Side-chain swaps in a nanobody against a Bosea hydrolase

The starting design is a 126-residue nanobody that sits against an alpha/beta-hydrolase family protein from Bosea, possibly a single domain of it. All structures and outcomes here are computed predictions, untested by experiment.

Target: MKLRRISKRTVKPDRWAAFDSLSQPVRQALAHAAHPLDPLKLISAGSVDDALRRIARLDAAARRRVDRSE

Starting nanobody: AVQLQASGGGFVQPGGSLRLSCAASGFTFSRYTMGWFRQAPGKEREFVSAITWSRGYTYYADSVKGRFTISRDNSKNTVYLQMNSLRAEDTATYYCARLRRGRFSGFQNPSEYDVWGQGTQVTVSS

Computed backbone of the complex, before any changes:
Amino acid sequence: MKLRRISKRTVKPDRWAAFDSLSQPVRQALAHAAHPLDPLKLISAGSVDDALRRIARLDAAARRRVDRSE
Amino acid sequence: AVQLQASGGGFVQPGGSLRLSCAASGFTFSRYTMGWFRQAPGKEREFVSAITWSRGYTYYADSVKGRFTISRDNSKNTVYLQMNSLRAEDTATYYCARLRRGRFSGFQNPSEYDVWGQGTQVTVSS
């Protein structure tokens, strides 16, 4: 990491920290998803509803990848 | 050797209670999410409950919410399932399982679990 970077975060929260930071409804939906999903992709959602829709889209995309590789 | 040993099953009348235990050995139990599944003859293995290792968040199948409670004791390397208000449809072999490392979703999917116990029979009958 260069010391002169413009102030963007260069250290991401770990995935367990990200999972633990999600609200209970979002953690519930993530736990019930069919495929392995990355909780880091959910911490930027602006609302619970946005997070839930994002989980559904990510899960569907993961299913399509599994189907193609089978 | 990595092992999970489930116990505590038995025969019980409808409305009764049982407590299942699952003793873990051969791995760092405190760093794994653990789950319970069940399978009745002729049926697919179905998710019952899971408990995360980090903050101990709990998850339940809709059919058991309010009746079953999952817990863990990291000092004993053991996960528990307290089953209350048992019904005939709860009759099954109950399996404990260890979730693969790095999984944050798919707790209901048996393929996400990489170690399985041999199961303990629960029979609910009058």

Numbering is sequential along each chain, not by an antibody scheme. In the nanobody's CDR2 loop, W53 rests on target W16, S54 hydrogen-bonds to target D20, and R55 lies against that aspartate. Y57 meets target D20 and R27, and Y59 covers target Q28 and A31.

In CDR3, R103 leans on target P36, and F104 nestles among target R15, W16, F19 and P39. Residues S105 through Q108 hydrogen-bond along target A31 to L37, mostly to its backbone. Each round is compared with the baseline, the best design so far.

1. Problem: Would Y57Q with F104T be a step backward? Solution: Yes, predicted binding worsens. The swaps remove one ring from target D20 and R27 and another from the patch around target W16 and F19. No reliable pose emerges, and neither swap can be blamed alone.

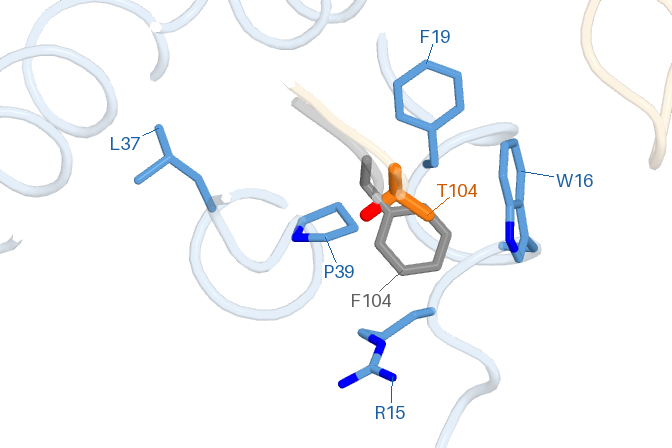
F104T, with the old side chain gray, the new one orange, and target R15, W16, F19, L37 and P39 blue. Each close-up shows one of several predicted models, with close polar atoms joined by dashes; the discussion ignores those that don't recur across predictions.

2. Problem: Would F107M be expected to raise or lower binding? Solution: Lower it, most likely. F107 lies on target F19 and A31 and shares a backbone hydrogen bond with the latter. The variant's placement is uncertain, but flexible methionine may brace this segment less well than a ring.

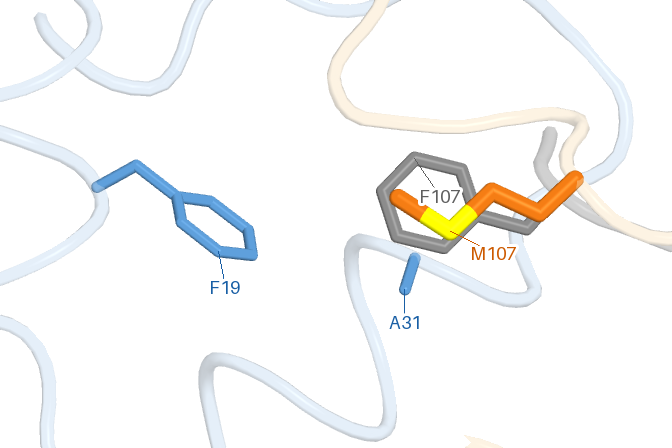
F107M beside target F19 and A31.

3. Problem: Should Y59R count as a gain-of-binding variant? Solution: No, predicted binding falls sharply. Tyrosine's contacts with target Q28 and A31 give way to no dependable pose. A positive charge may be unwelcome so near target R27.

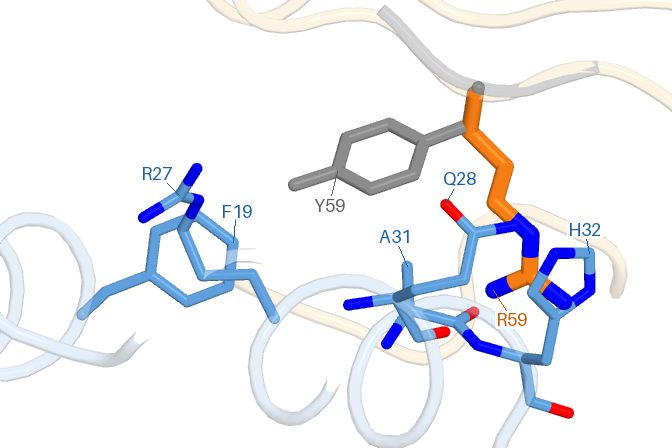
Y59R laid onto the earlier pose, with target F19, R27, Q28, A31 and H32.

4. Problem: Does T52D outperform the baseline? Solution: It is predicted to, and is carried forward. Threonine grazes target W16 and F19, and aspartate grazes only F19. The benefit may be indirect: binder T58 gains a backbone hydrogen bond to target Q28, Y59 reaches target R27, and G106 bonds to the backbone of target L30.

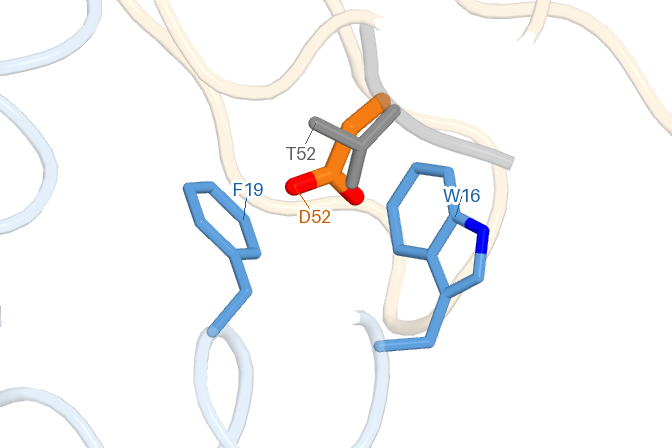
T52D beside target W16 and F19.

5. Problem: Is F104R deleterious to binding? Solution: Yes, severely so in the prediction, with no trustworthy pose. Phenylalanine fits among target R15, W16, F19 and P39. Arginine probably suits this largely nonpolar patch poorly and may be repelled by target R15.

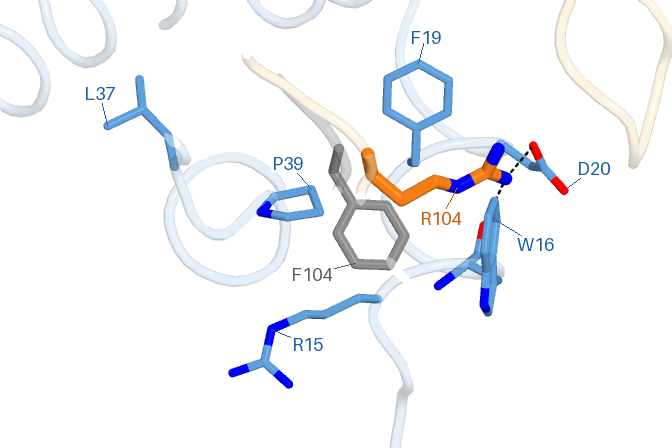
F104R among target R15, W16, F19, D20, L37 and P39.

6. Problem: What is the verdict on R55Y? Solution: Strongly detrimental, as modelled. In this baseline R55 lies against target D20 and forms a salt bridge with it. Tyrosine is neutral and less pliable, either of which could explain why the variant finds no settled position.

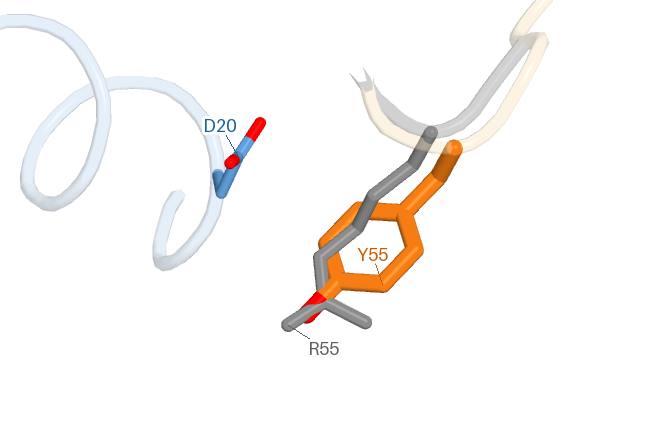
R55Y beside target D20.

7. Problem: Would Y57T with F107V set the binder back? Solution: Yes, computed binding worsens greatly, and the pose becomes uncertain. Y57 contacts target R27, and F107 contacts target A31. Short, branched side chains probably cannot cover what the rings do, though the two effects cannot be separated.

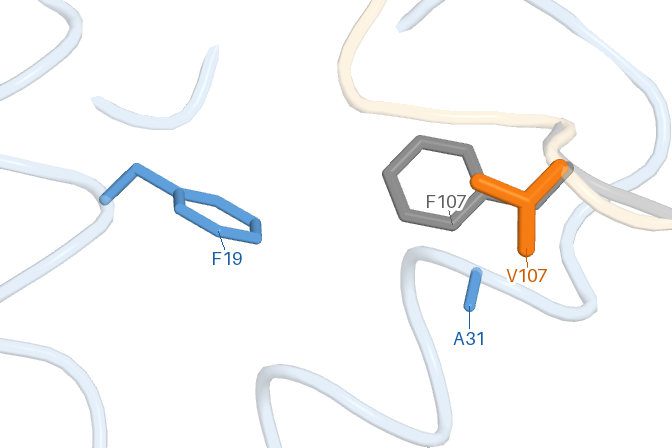
F107V laid onto the earlier pose, with target F19 and A31.

8. Problem: Should D52S raise or lower binding? Solution: Lower it, by prediction. Aspartate only brushes target F19, and serine makes no lasting contact. Elsewhere, Y59 leaves target R27, while G106 and Q108 lose backbone bonds to target L30 and A31, again suggesting that position 52 influences how the loops sit.

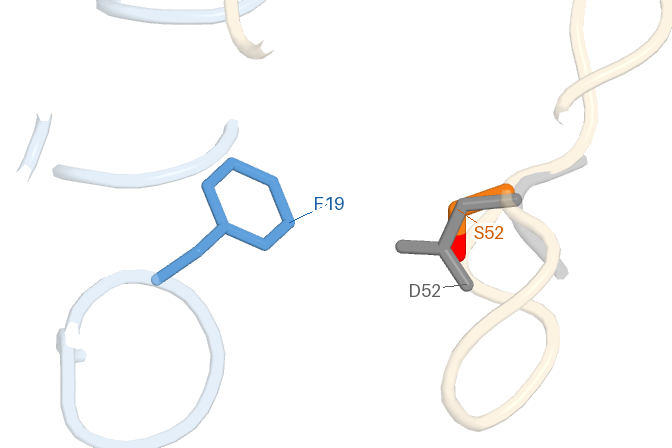
D52S beside target F19.

9. Problem: Is D52A with W53P a gain-of-binding variant? Solution: Yes, it gains predicted binding and becomes the baseline. Alanine now rests on target W16, and proline takes over tryptophan's contact with that ring. The compact nonpolar pair apparently outweighs the loss of S54's contact with target W16, R55's salt bridge and T58's hydrogen bond.

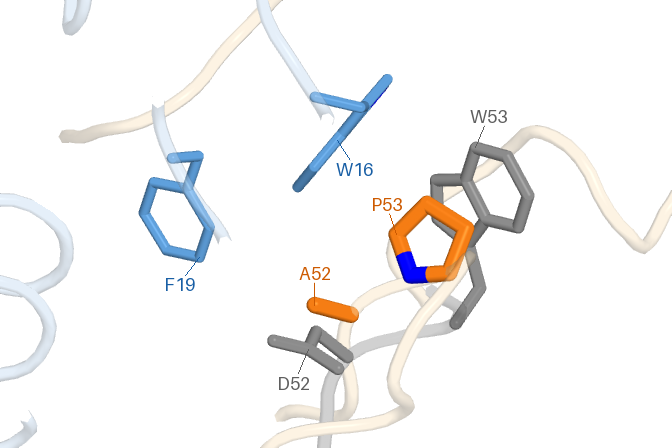
W53P and D52A beside target W16 and F19.

10. Problem: Is it fair to say that P53N outperforms the baseline? Solution: No, it is predicted to underperform badly. Asparagine only skims target W16, and A52 loses that contact too. A polar side chain seems a poor partner for the ring, and a new hydrogen bond from N109 to target A34's backbone does not compensate.

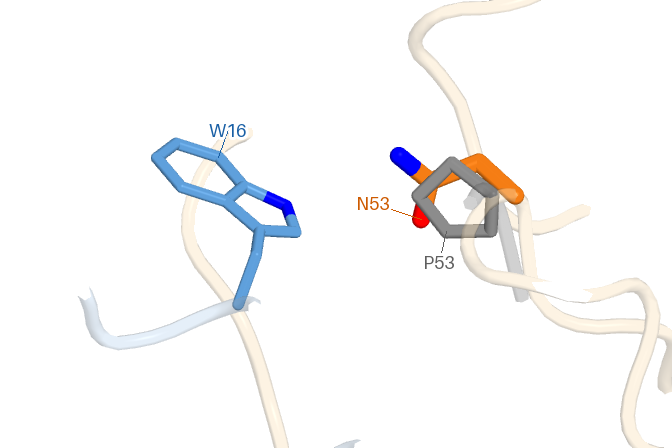
P53N beside target W16.

11. Problem: Is P53W with R55K deleterious? Solution: Yes, modelled binding drops steeply. Tryptophan still meets target W16, and lysine still meets target D20. Binder S54, N109 and E112 even gain contacts, but A52 comes away from target W16. This round alone cannot apportion the loss.

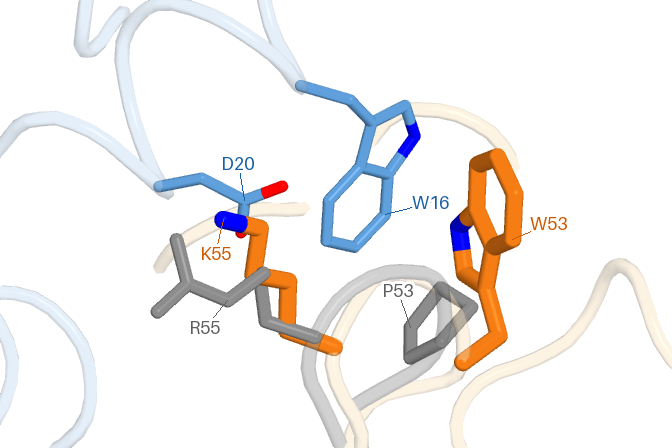
P53W and R55K beside target W16 and D20.

12. Problem: What is the verdict on P53W alone? Solution: Highly detrimental to predicted binding, so the previous loss need not involve lysine. Tryptophan touches target W16, R55 regains its salt bridge, and Y57 shifts from target D20 to F19. A52 again loses target W16, suggesting that rigid proline shapes the loop so that both residues reach the ring.

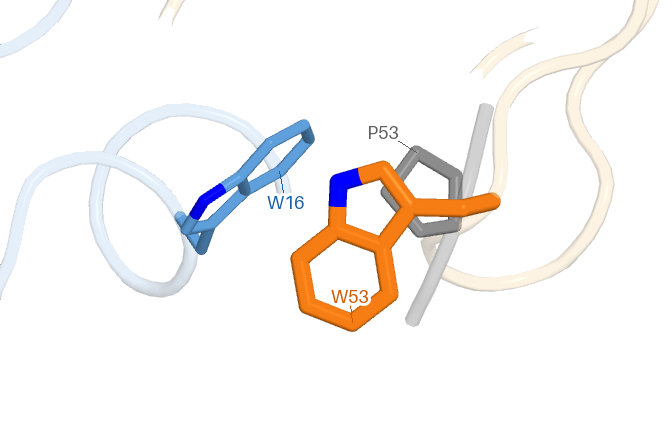
P53W beside target W16.

13. Problem: Would N109I be a step backward? Solution: No, it is a predicted step forward and the new baseline. Asparagine scarcely reaches target A34, whereas isoleucine settles against it, and S105 gains contact with target A33. A nonpolar side chain plausibly suits the alanine's methyl group better than an amide does.

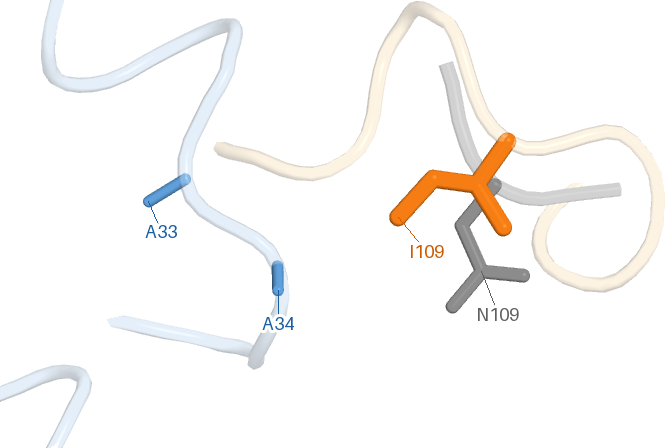
N109I beside target A33 and A34.

14. Problem: Would R103V be expected to raise or lower binding? Solution: Most likely lower it, by a wide margin. Arginine lies along target P36, while valine merely grazes target W16. Despite some gains elsewhere, F104 loses target F19, and S105 and G106 lose target A33, so arginine may help seat CDR3.

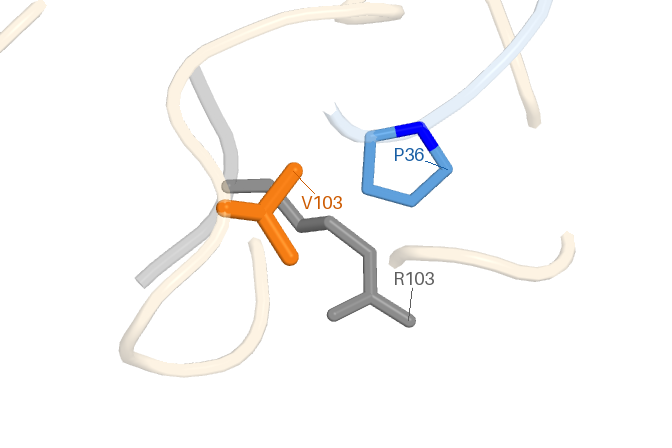
R103V beside target P36.

15. Problem: Should Y57F with S105R count as a gain of binding? Solution: No, the computed loss is large, with no reliable pose. Y57, beside target D20 and R27, gives up its hydroxyl. S105 tucks against target L30 and A33 and bonds to the backbone of target H35 and L37, where arginine probably cannot fit. Either swap could contribute.

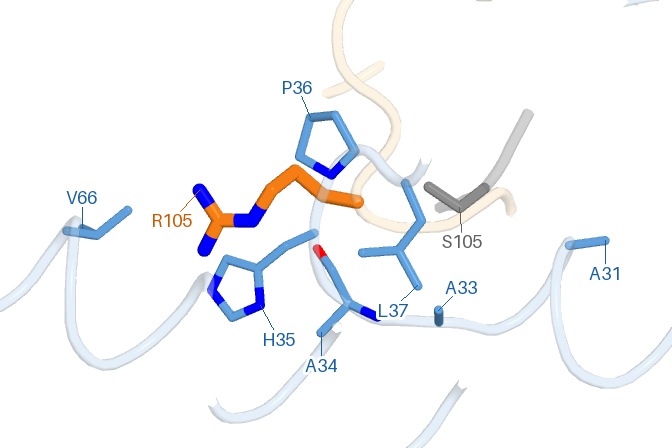
S105R laid onto the earlier pose, with target A31, A33, A34, H35, P36, L37 and V66.

16. Problem: Does R103F outperform the baseline? Solution: No, it is predicted to fall far short. Aromatic rings often stack on proline, yet replacing the arginine on target P36 leaves no convincing pose. Since valine also loses, arginine's reach or charge may matter, though the contacts do not say which.

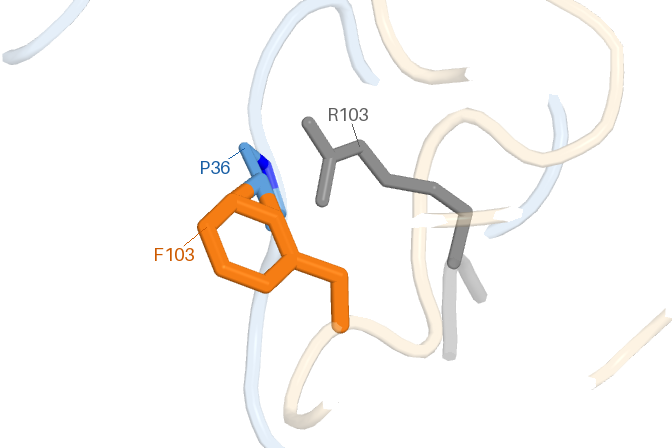
R103F beside target P36.

The best design comes from round 13. It carries T52A, W53P and N109I relative to the start, has a confidently modelled interface, and is predicted to bind far better.

Final nanobody: AVQLQASGGGFVQPGGSLRLSCAASGFTFSRYTMGWFRQAPGKEREFVSAIAPSRGYTYYADSVKGRFTISRDNSKNTVYLQMNSLRAEDTATYYCARLRRGRFSGFQIPSEYDVWGQGTQVTVSS

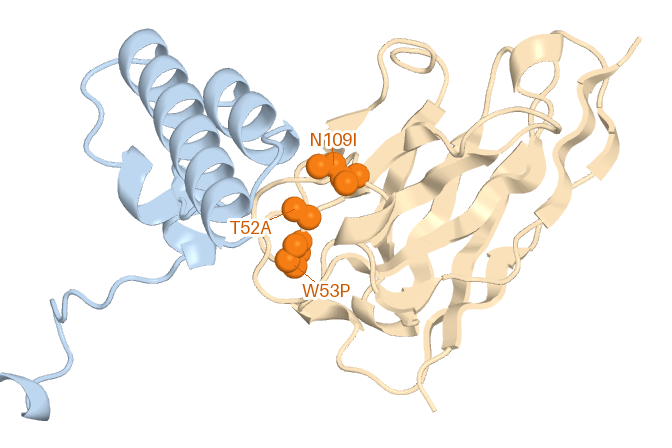
The final complex, with the target pale blue, the binder pale orange, and side chains that differ from the start as orange spheres.

Against target W16, the predictions favor compact, nonpolar A52 and P53, although only proline's contribution is isolated. They also favor aromatic F104 in the patch around target W16 and F19, aromatic Y59 and F107 over target A31, nonpolar I109 on target A34, and long R103 on target P36. Around target D20, the best design keeps hydrogen-bonding S54, R55 and Y57, while S105 through Q108 hydrogen-bond to the backbone along target A31 to L37.

On the binder, the predictions disfavor arginine at 59 or 104, serine at 52, tyrosine at 55, methionine at 107, valine or phenylalanine at 103, and asparagine or tryptophan at 53 beside A52. Swaps at 57 and 105 lose only as parts of pairs, so the case for keeping tyrosine and small, polar serine there is less certain.